Nanobody variants against a bacterial putative competence/damage inducible protein

The nanobody covered a surface of the putative competence/damage inducible protein formed by neighbouring strands, a loop and nearby helical residues. All structures and outcomes described here were predicted by computation, and binding was never measured.

Target sequence: MDLQVEKIAKILVDRSARICLVESCTGGLISKMLTDIPGSSKWFECGLVTYSNESKIALVGVPSEVIAQYGAVSAETAKEMAMGALKRFDRCDYSISVTGIAGPGGGSVAKPVGTVFFGLGVRDEHGSISASVHGKHIKGESRDQIRDVSAKCALSLFLELFD

Starting nanobody sequence: EVQLVESGGRLVRTGGSLRLSCAASGFTLINYVAGWFRQAPGKEREVVAAINVRHDIPWHADFVKGRFTISRDNAKNTVYLQMNSLKPEDTAVYYCAANRPNYPLEHPSENAYWGQGTQVTVSS

The predicted pose of the binder on its target:
Amino acid sequence: MDLQVEKIAKILVDRSARICLVESCTGGLISKMLTDIPGSSKWFECGLVTYSNESKIALVGVPSEVIAQYGAVSAETAKEMAMGALKRFDRCDYSISVTGIAGPGGGSVAKPVGTVFFGLGVRDEHGSISASVHGKHIKGESRDQIRDVSAKCALSLFLELFD
Amino acid sequence: EVQLVESGGRLVRTGGSLRLSCAASGFTLINYVAGWFRQAPGKEREVVAAINVRHDIPWHADFVKGRFTISRDNAKNTVYLQMNSLKPEDTAVYYCAANRPNYPLEHPSENAYWGQGTQVTVSS
Repeated sequence: MDLQVEKIAKILVDRSARICLVESCTGGLISKMLTDIPGSSKWFECGLVTYSNESKIALVGVPSEVIAQYGAVSAETAKEMAMGALKRFDRCDYSISVTGIAGPGGGSVAKPVGTVFFGLGVRDEHGSISASVHGKHIKGESRDQIRDVSAKCALSLFLELFD
Repeated sequence: EVQLVESGGRLVRTGGSLRLSCAASGFTLINYVAGWFRQAPGKEREVVAAINVRHDIPWHADFVKGRFTISRDNAKNTVYLQMNSLKPEDTAVYYCAANRPNYPLEHPSENAYWGQGTQVTVSS
């Protein structure tokens, strides 16, 4: 169940902090999991599903040249998605971005099915925005499994910021 | 100097195991996709396995899935190919290669590095 989500909610409430999600391959699943918690409006700002390249550019300002050079599924794009969310929503202290290849098609040698990048955005006490990025090979026998595991992985990585 | 050096190729019997190593010097593999190619006499070179070294994201060709495993050791700046259940058709020269993640690994132009190759021979 969602012990992760309960921990995240407590952390954000205790810090009077807000979070924004920028999802692609997970389709809104992380935002759904977070908003399952009653009272989430106190700390959940927005979940954007930037499924196309054009929506990554339009909604969170991912530079078109980053997508052209590194692809939509890349550490660089995940970073720009997370950074862009914080630039767009100045009430947010944290962001999570997810971009990846859930399959069954769309993989390559360099970026096989299950390649997922996670961006973790943070606004510091001075208003400066930074982001860390994690790449993972998410194992799963189906598109649904890869999406589910990716969502849980995003929450786990976010919790690690507070260890 | 900048180089990739393969080691570990030798003669083994069908069904045997072998581990190939690819050590980089003069540069750090962490920023690369590193992989293994093989070329048997009279055949075109083919990609066997690859790994995004920083993020530990492996890929294996279908013809070696379940038998070969690519891995990395960042402290030793080395990528490995564990080869199990070897067959005579695995006989080839095995080459290590590395390229930036935004280039196809198999693309020959400007891709940074190739090793000299190591011979693997699988006897009946």

The target site comprised strand residues T115, F117 and V133 to H137, loop residues S108 to P112, and helical residues Q69, Y70 and A75. Numbering ran sequentially along each chain and followed no antibody scheme. Each candidate carried one substitution in the binder and was compared with the running best from which it was made.

1. H55K, in CDR2, scored below the starting design. H55 had rested against target F117 and G135 and hydrogen-bonded to the G135 backbone, whereas the lysine candidate could not be placed reliably. A flexible, charged chain probably suited this aromatic and backbone surface less well than a ring.

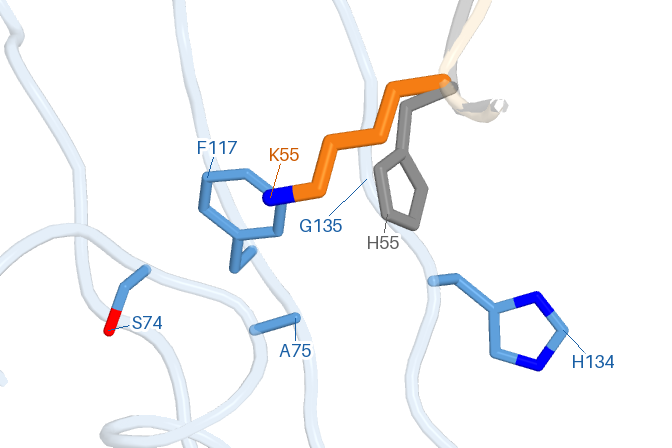
H55K overlaid on the earlier pose near target F117 and G135, with the old side chain gray, the new one orange and target residues blue. Throughout, dashed lines are the polar contacts of just the one model drawn; a bond that most other predictions lack is treated as absent in the text.

2. D56H, also in CDR2, was expected to be a weaker binder. D56 had only grazed target H137, yet histidine left the binding arrangement uncertain. So marginal a contact did not explain the loss.

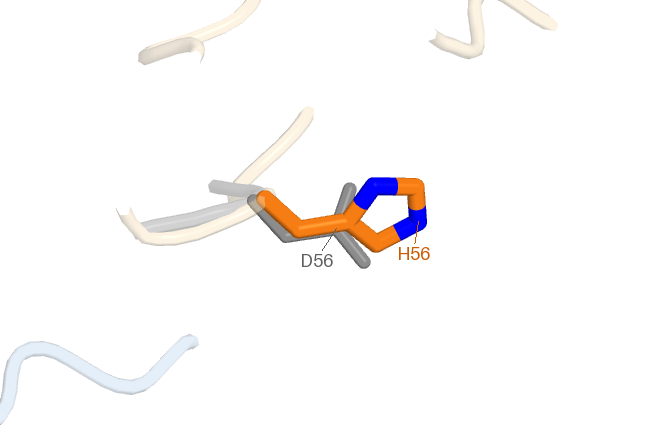
D56H overlaid on the earlier pose, with no target residue near enough to draw.

3. The CDR2 substitution I57M scored below the running best. I57 had fitted against target P112, K136 and H137, bridging loop and strand. Methionine gave no dependable complex, suggesting that hydrophobicity without the compact, branched shape was insufficient.

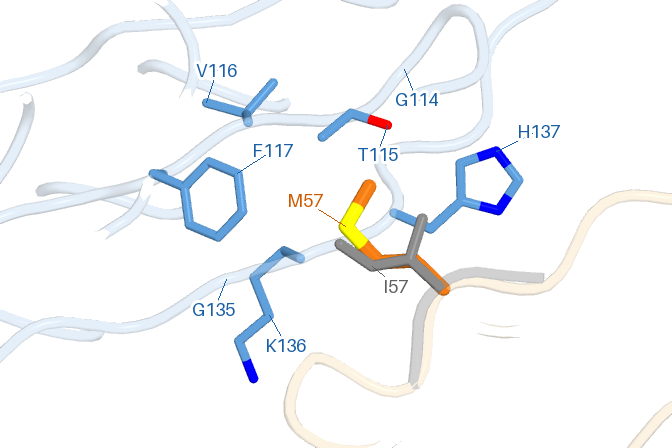
I57M on the earlier pose, beside target T115, K136 and H137.

4. In CDR3, N102I was expected to weaken binding. N102 had lain against target Y70, and the isoleucine candidate had no well-defined position. A branched, nonpolar side chain may have been a poor match for this partly polar helical patch.

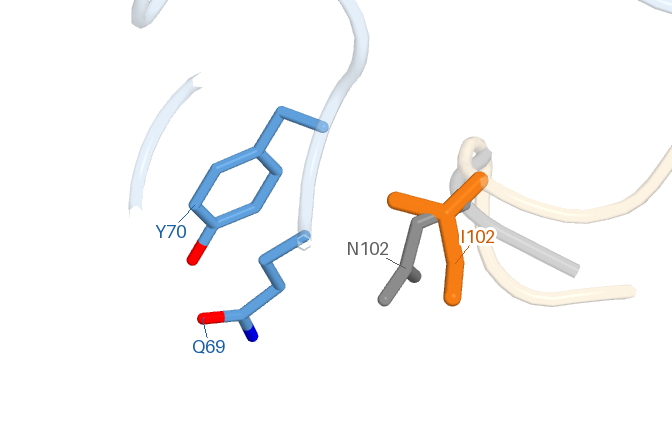
N102I on the earlier pose, with target Q69 and Y70.

5. P58G, in CDR2, scored below the running best. The proline had touched target H137, while the glycine candidate's placement was unclear. Removing the ring plausibly cost both contact surface and loop rigidity.

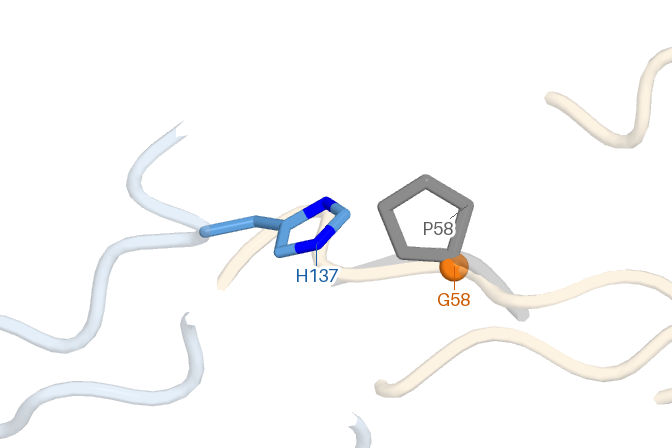
P58G superimposed on the earlier pose, next to target H137.

6. With W59S in CDR2, the nanobody was expected to be a weaker binder. W59 had covered V109 and P112 of the target loop, and serine yielded no reliable arrangement. A small hydroxyl side chain presumably could not replace a broad indole against these nonpolar residues.

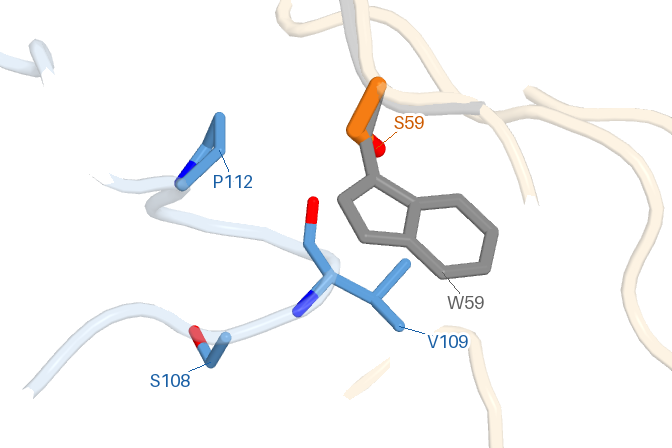
W59S on the earlier pose, with target S108, V109 and P112.

7. W59V scored below the running best. Valine kept the position hydrophobic, but the complex became uncertain. It was probably too short to cover target V109 and P112 as fully as tryptophan had.

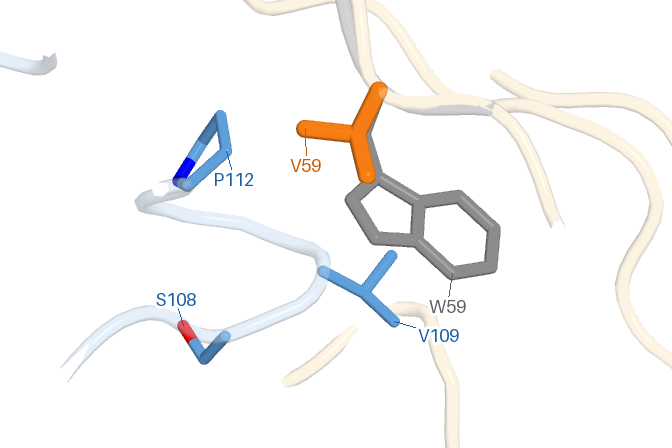
W59V on the earlier pose, beside target V109 and P112.

8. N102Q was expected to give a weaker binder. Glutamine retained the amide of the residue that had met target Y70, but the candidate could not be positioned with confidence. Its extra methylene suggested that length mattered here as well as polarity.

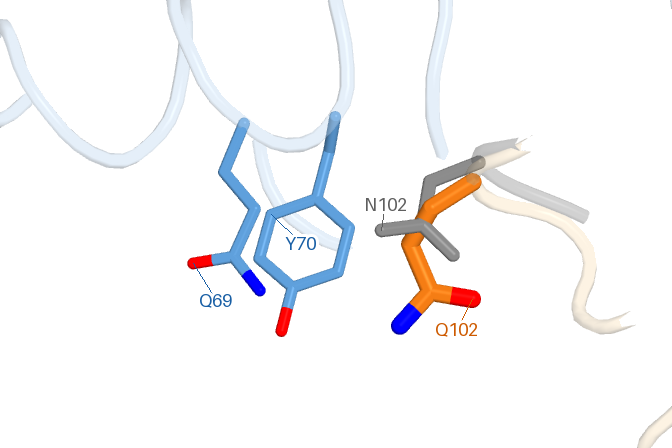
N102Q overlaid on the earlier pose, near target Q69 and Y70.

9. I57F scored below the running best. Where isoleucine had nestled among target P112, K136 and H137, phenylalanine produced no trustworthy placement. The rigid ring may have been too bulky for this junction.

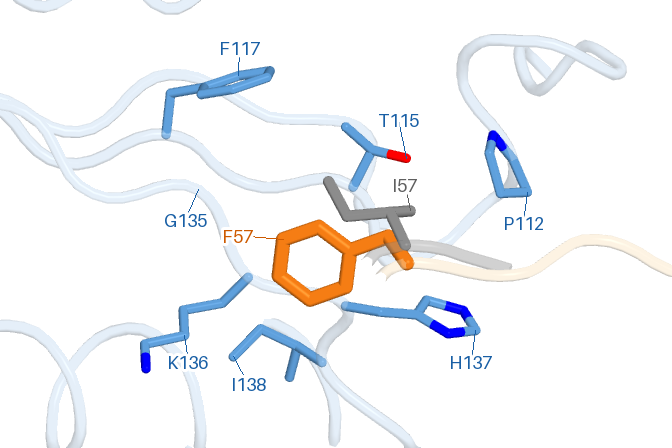
I57F on the earlier pose, among target P112, F117, K136 and H137.

10. W59L was expected to be a weaker binder, leaving the starting design as the running best. The tryptophan contacts with target V109 and P112 gave way to an ill-defined complex. Together with serine and valine, leucine pointed to a need for a large, flat side chain.

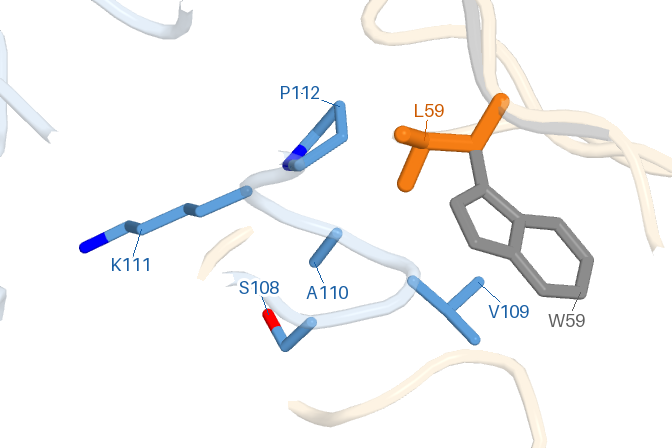
W59L on the earlier pose, alongside target S108 to P112.

11. H55F scored far above the starting design and became the running best. F55 gave up the hydrogen bond to the target G135 backbone, kept contact with F117 and G135, and also reached A75 and H134. Broader packing by a more hydrophobic ring apparently outweighed the lost bond, consistent with the poor result for lysine.

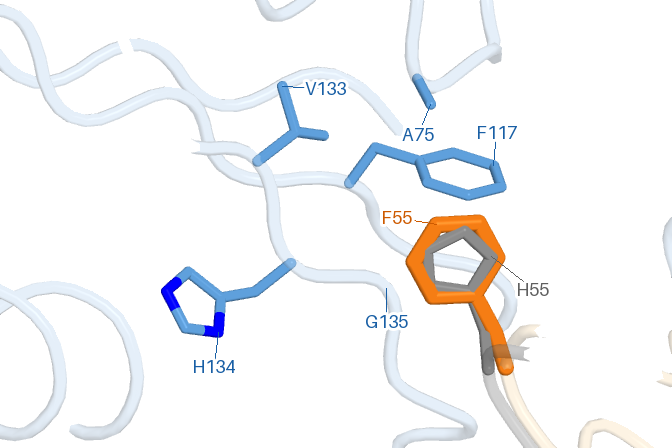
H55F with target A75, F117, H134 and G135.

12. I57F, now made alongside F55, was expected to be a much weaker binder. I57 had still contacted target P112, K136 and H137, and its replacement again left the placement unresolved. The change at position 55 evidently had not made a ring acceptable at 57.

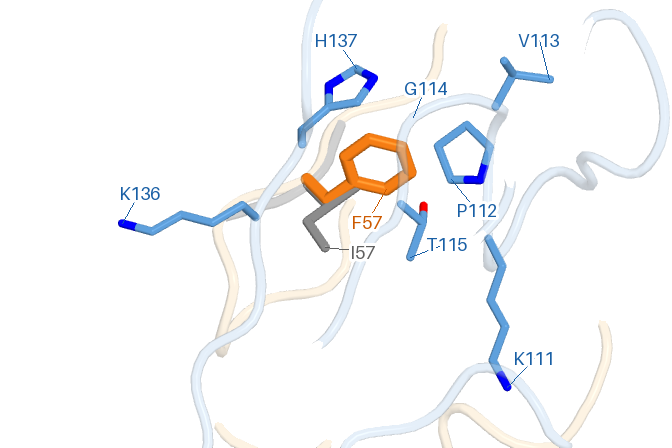
I57F overlaid on the earlier pose, near target P112, T115, K136 and H137.

13. L105F, in CDR3, was expected to be a stronger binder and was carried forward. L105 had made no consistent contact, whereas F105 lay against target V109, and binder E106 also came to touch V109. The larger ring probably helped enclose this nonpolar loop residue, which binder W59 already contacted.

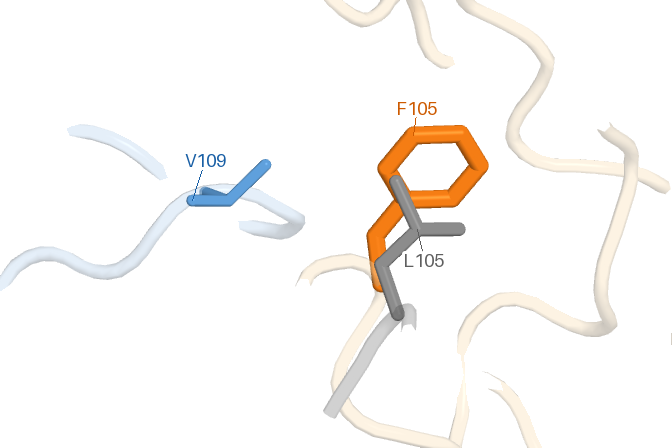
L105F beside target V109.

14. F105S scored far below the running best. The ring that had met target V109 was gone, and no reliable complex was predicted. The order of phenylalanine, leucine and serine suggested that this position rewarded a large nonpolar surface.

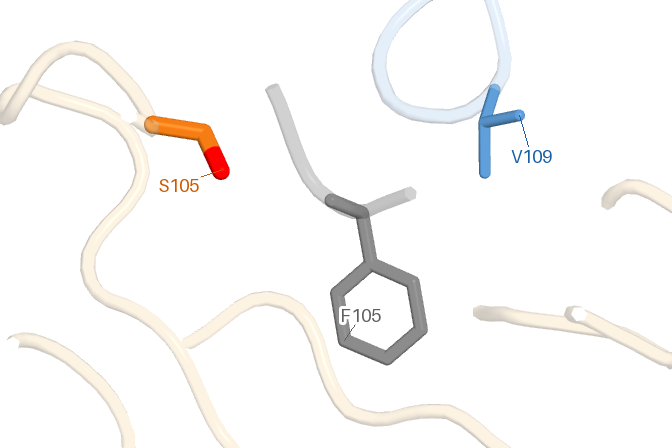
F105S on the earlier pose, with target V109.

15. The CDR3 substitution Y103L scored above the running best and replaced it. Tyrosine and leucine both merely brushed target A110, so the contacts did not account for the gain.

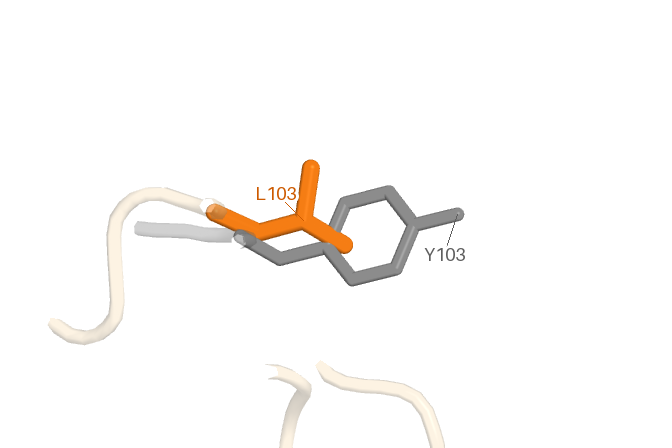
Y103L, with no target residue close enough to be shown.

16. H107K, in CDR3, scored about level with the running best and was not retained. Neither side chain engaged the target persistently, which probably explained the tolerance.

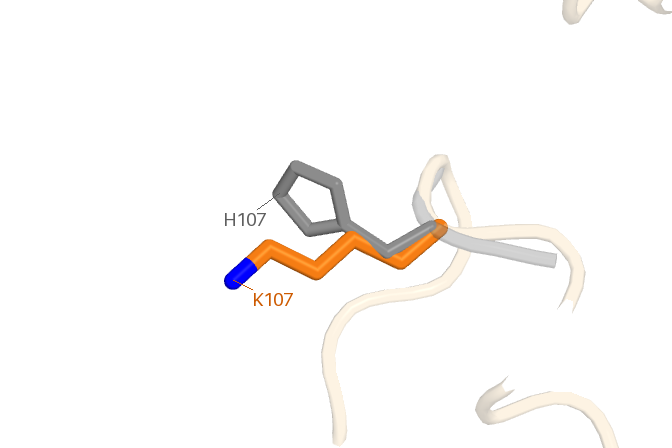
H107K, with no target residue within drawing distance.

17. W59V, this time in the design carrying F55, L103 and F105, was expected to be a much weaker binder. Valine still touched target V109 and P112, as tryptophan had. The partners were unchanged, so the loss more likely reflected how much of their surface was covered.

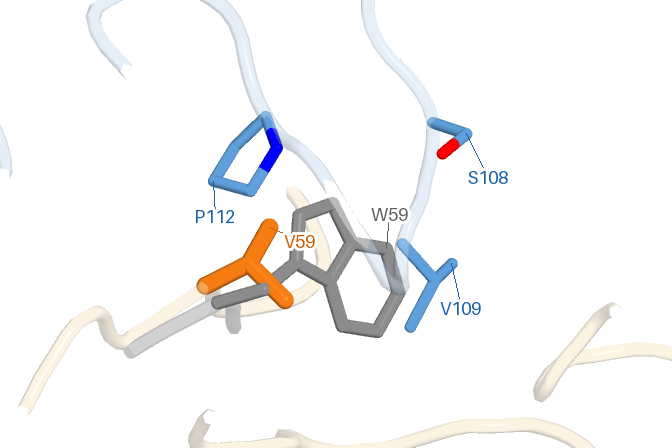
W59V with target S108, V109 and P112.

18. N102S scored about the same as the running best, and asparagine was kept. By this stage N102 contacted target Q69 and Y70 and hydrogen-bonded to the Q69 backbone. Serine lost the packing against Q69 but preserved that bond and the Y70 contact. A short polar residue seemed sufficient, in keeping with the losses for isoleucine and glutamine, although those were tested in the starting design.

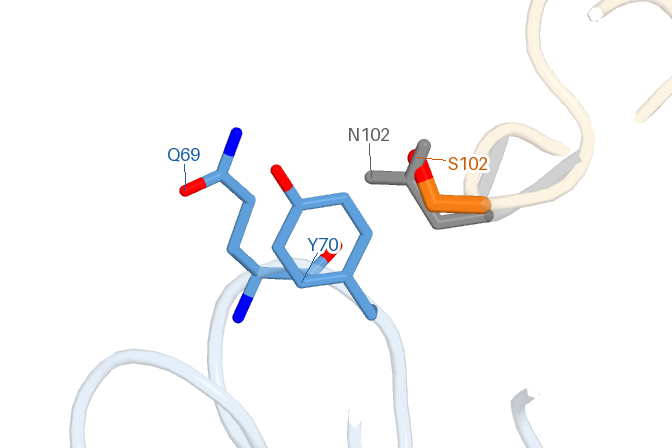
N102S beside target Q69 and Y70.

The best design overall combined H55F, Y103L and L105F. It scored far above the starting design, and its interface was predicted with confidence.

Final nanobody sequence: EVQLVESGGRLVRTGGSLRLSCAASGFTLINYVAGWFRQAPGKEREVVAAINVRFDIPWHADFVKGRFTISRDNAKNTVYLQMNSLKPEDTAVYYCAANRPNLPFEHPSENAYWGQGTQVTVSS

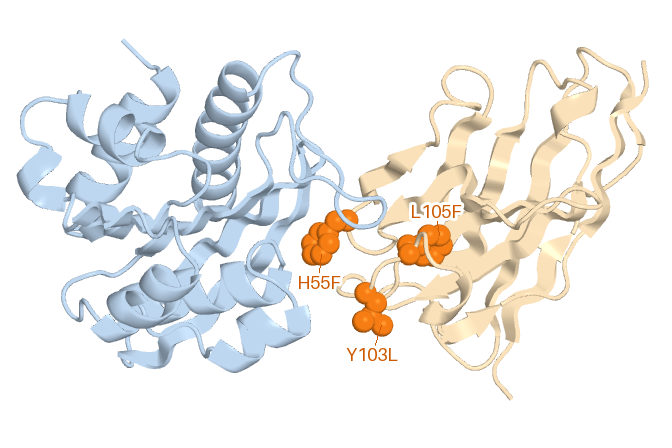
The whole final complex, with the target pale blue, the binder pale orange and side chains that differ from the start as orange spheres.

Against this target, the predictions favored a largely hydrophobic interface with closely matched shapes. In CDR2, they favored phenylalanine at 55 against target A75, F117, H134 and G135, isoleucine at 57 against P112, K136 and H137, and tryptophan at 59 over V109 and P112. In CDR3, they favored a short hydrogen-bonding residue at 102 beside target Q69 and Y70, and phenylalanine at 105, which joined binder W59, E106 and framework V47 around target V109. Binder V33 in CDR1 contacted target A110 but was never varied. Proline was preferred to glycine at binder position 58, while the preferences for D56 and L103 had no clear basis in the contacts. The predictions disfavored lysine at 55, longer or bulkier residues at 57, smaller residues at 59 or 105, and a longer or nonpolar side chain at 102.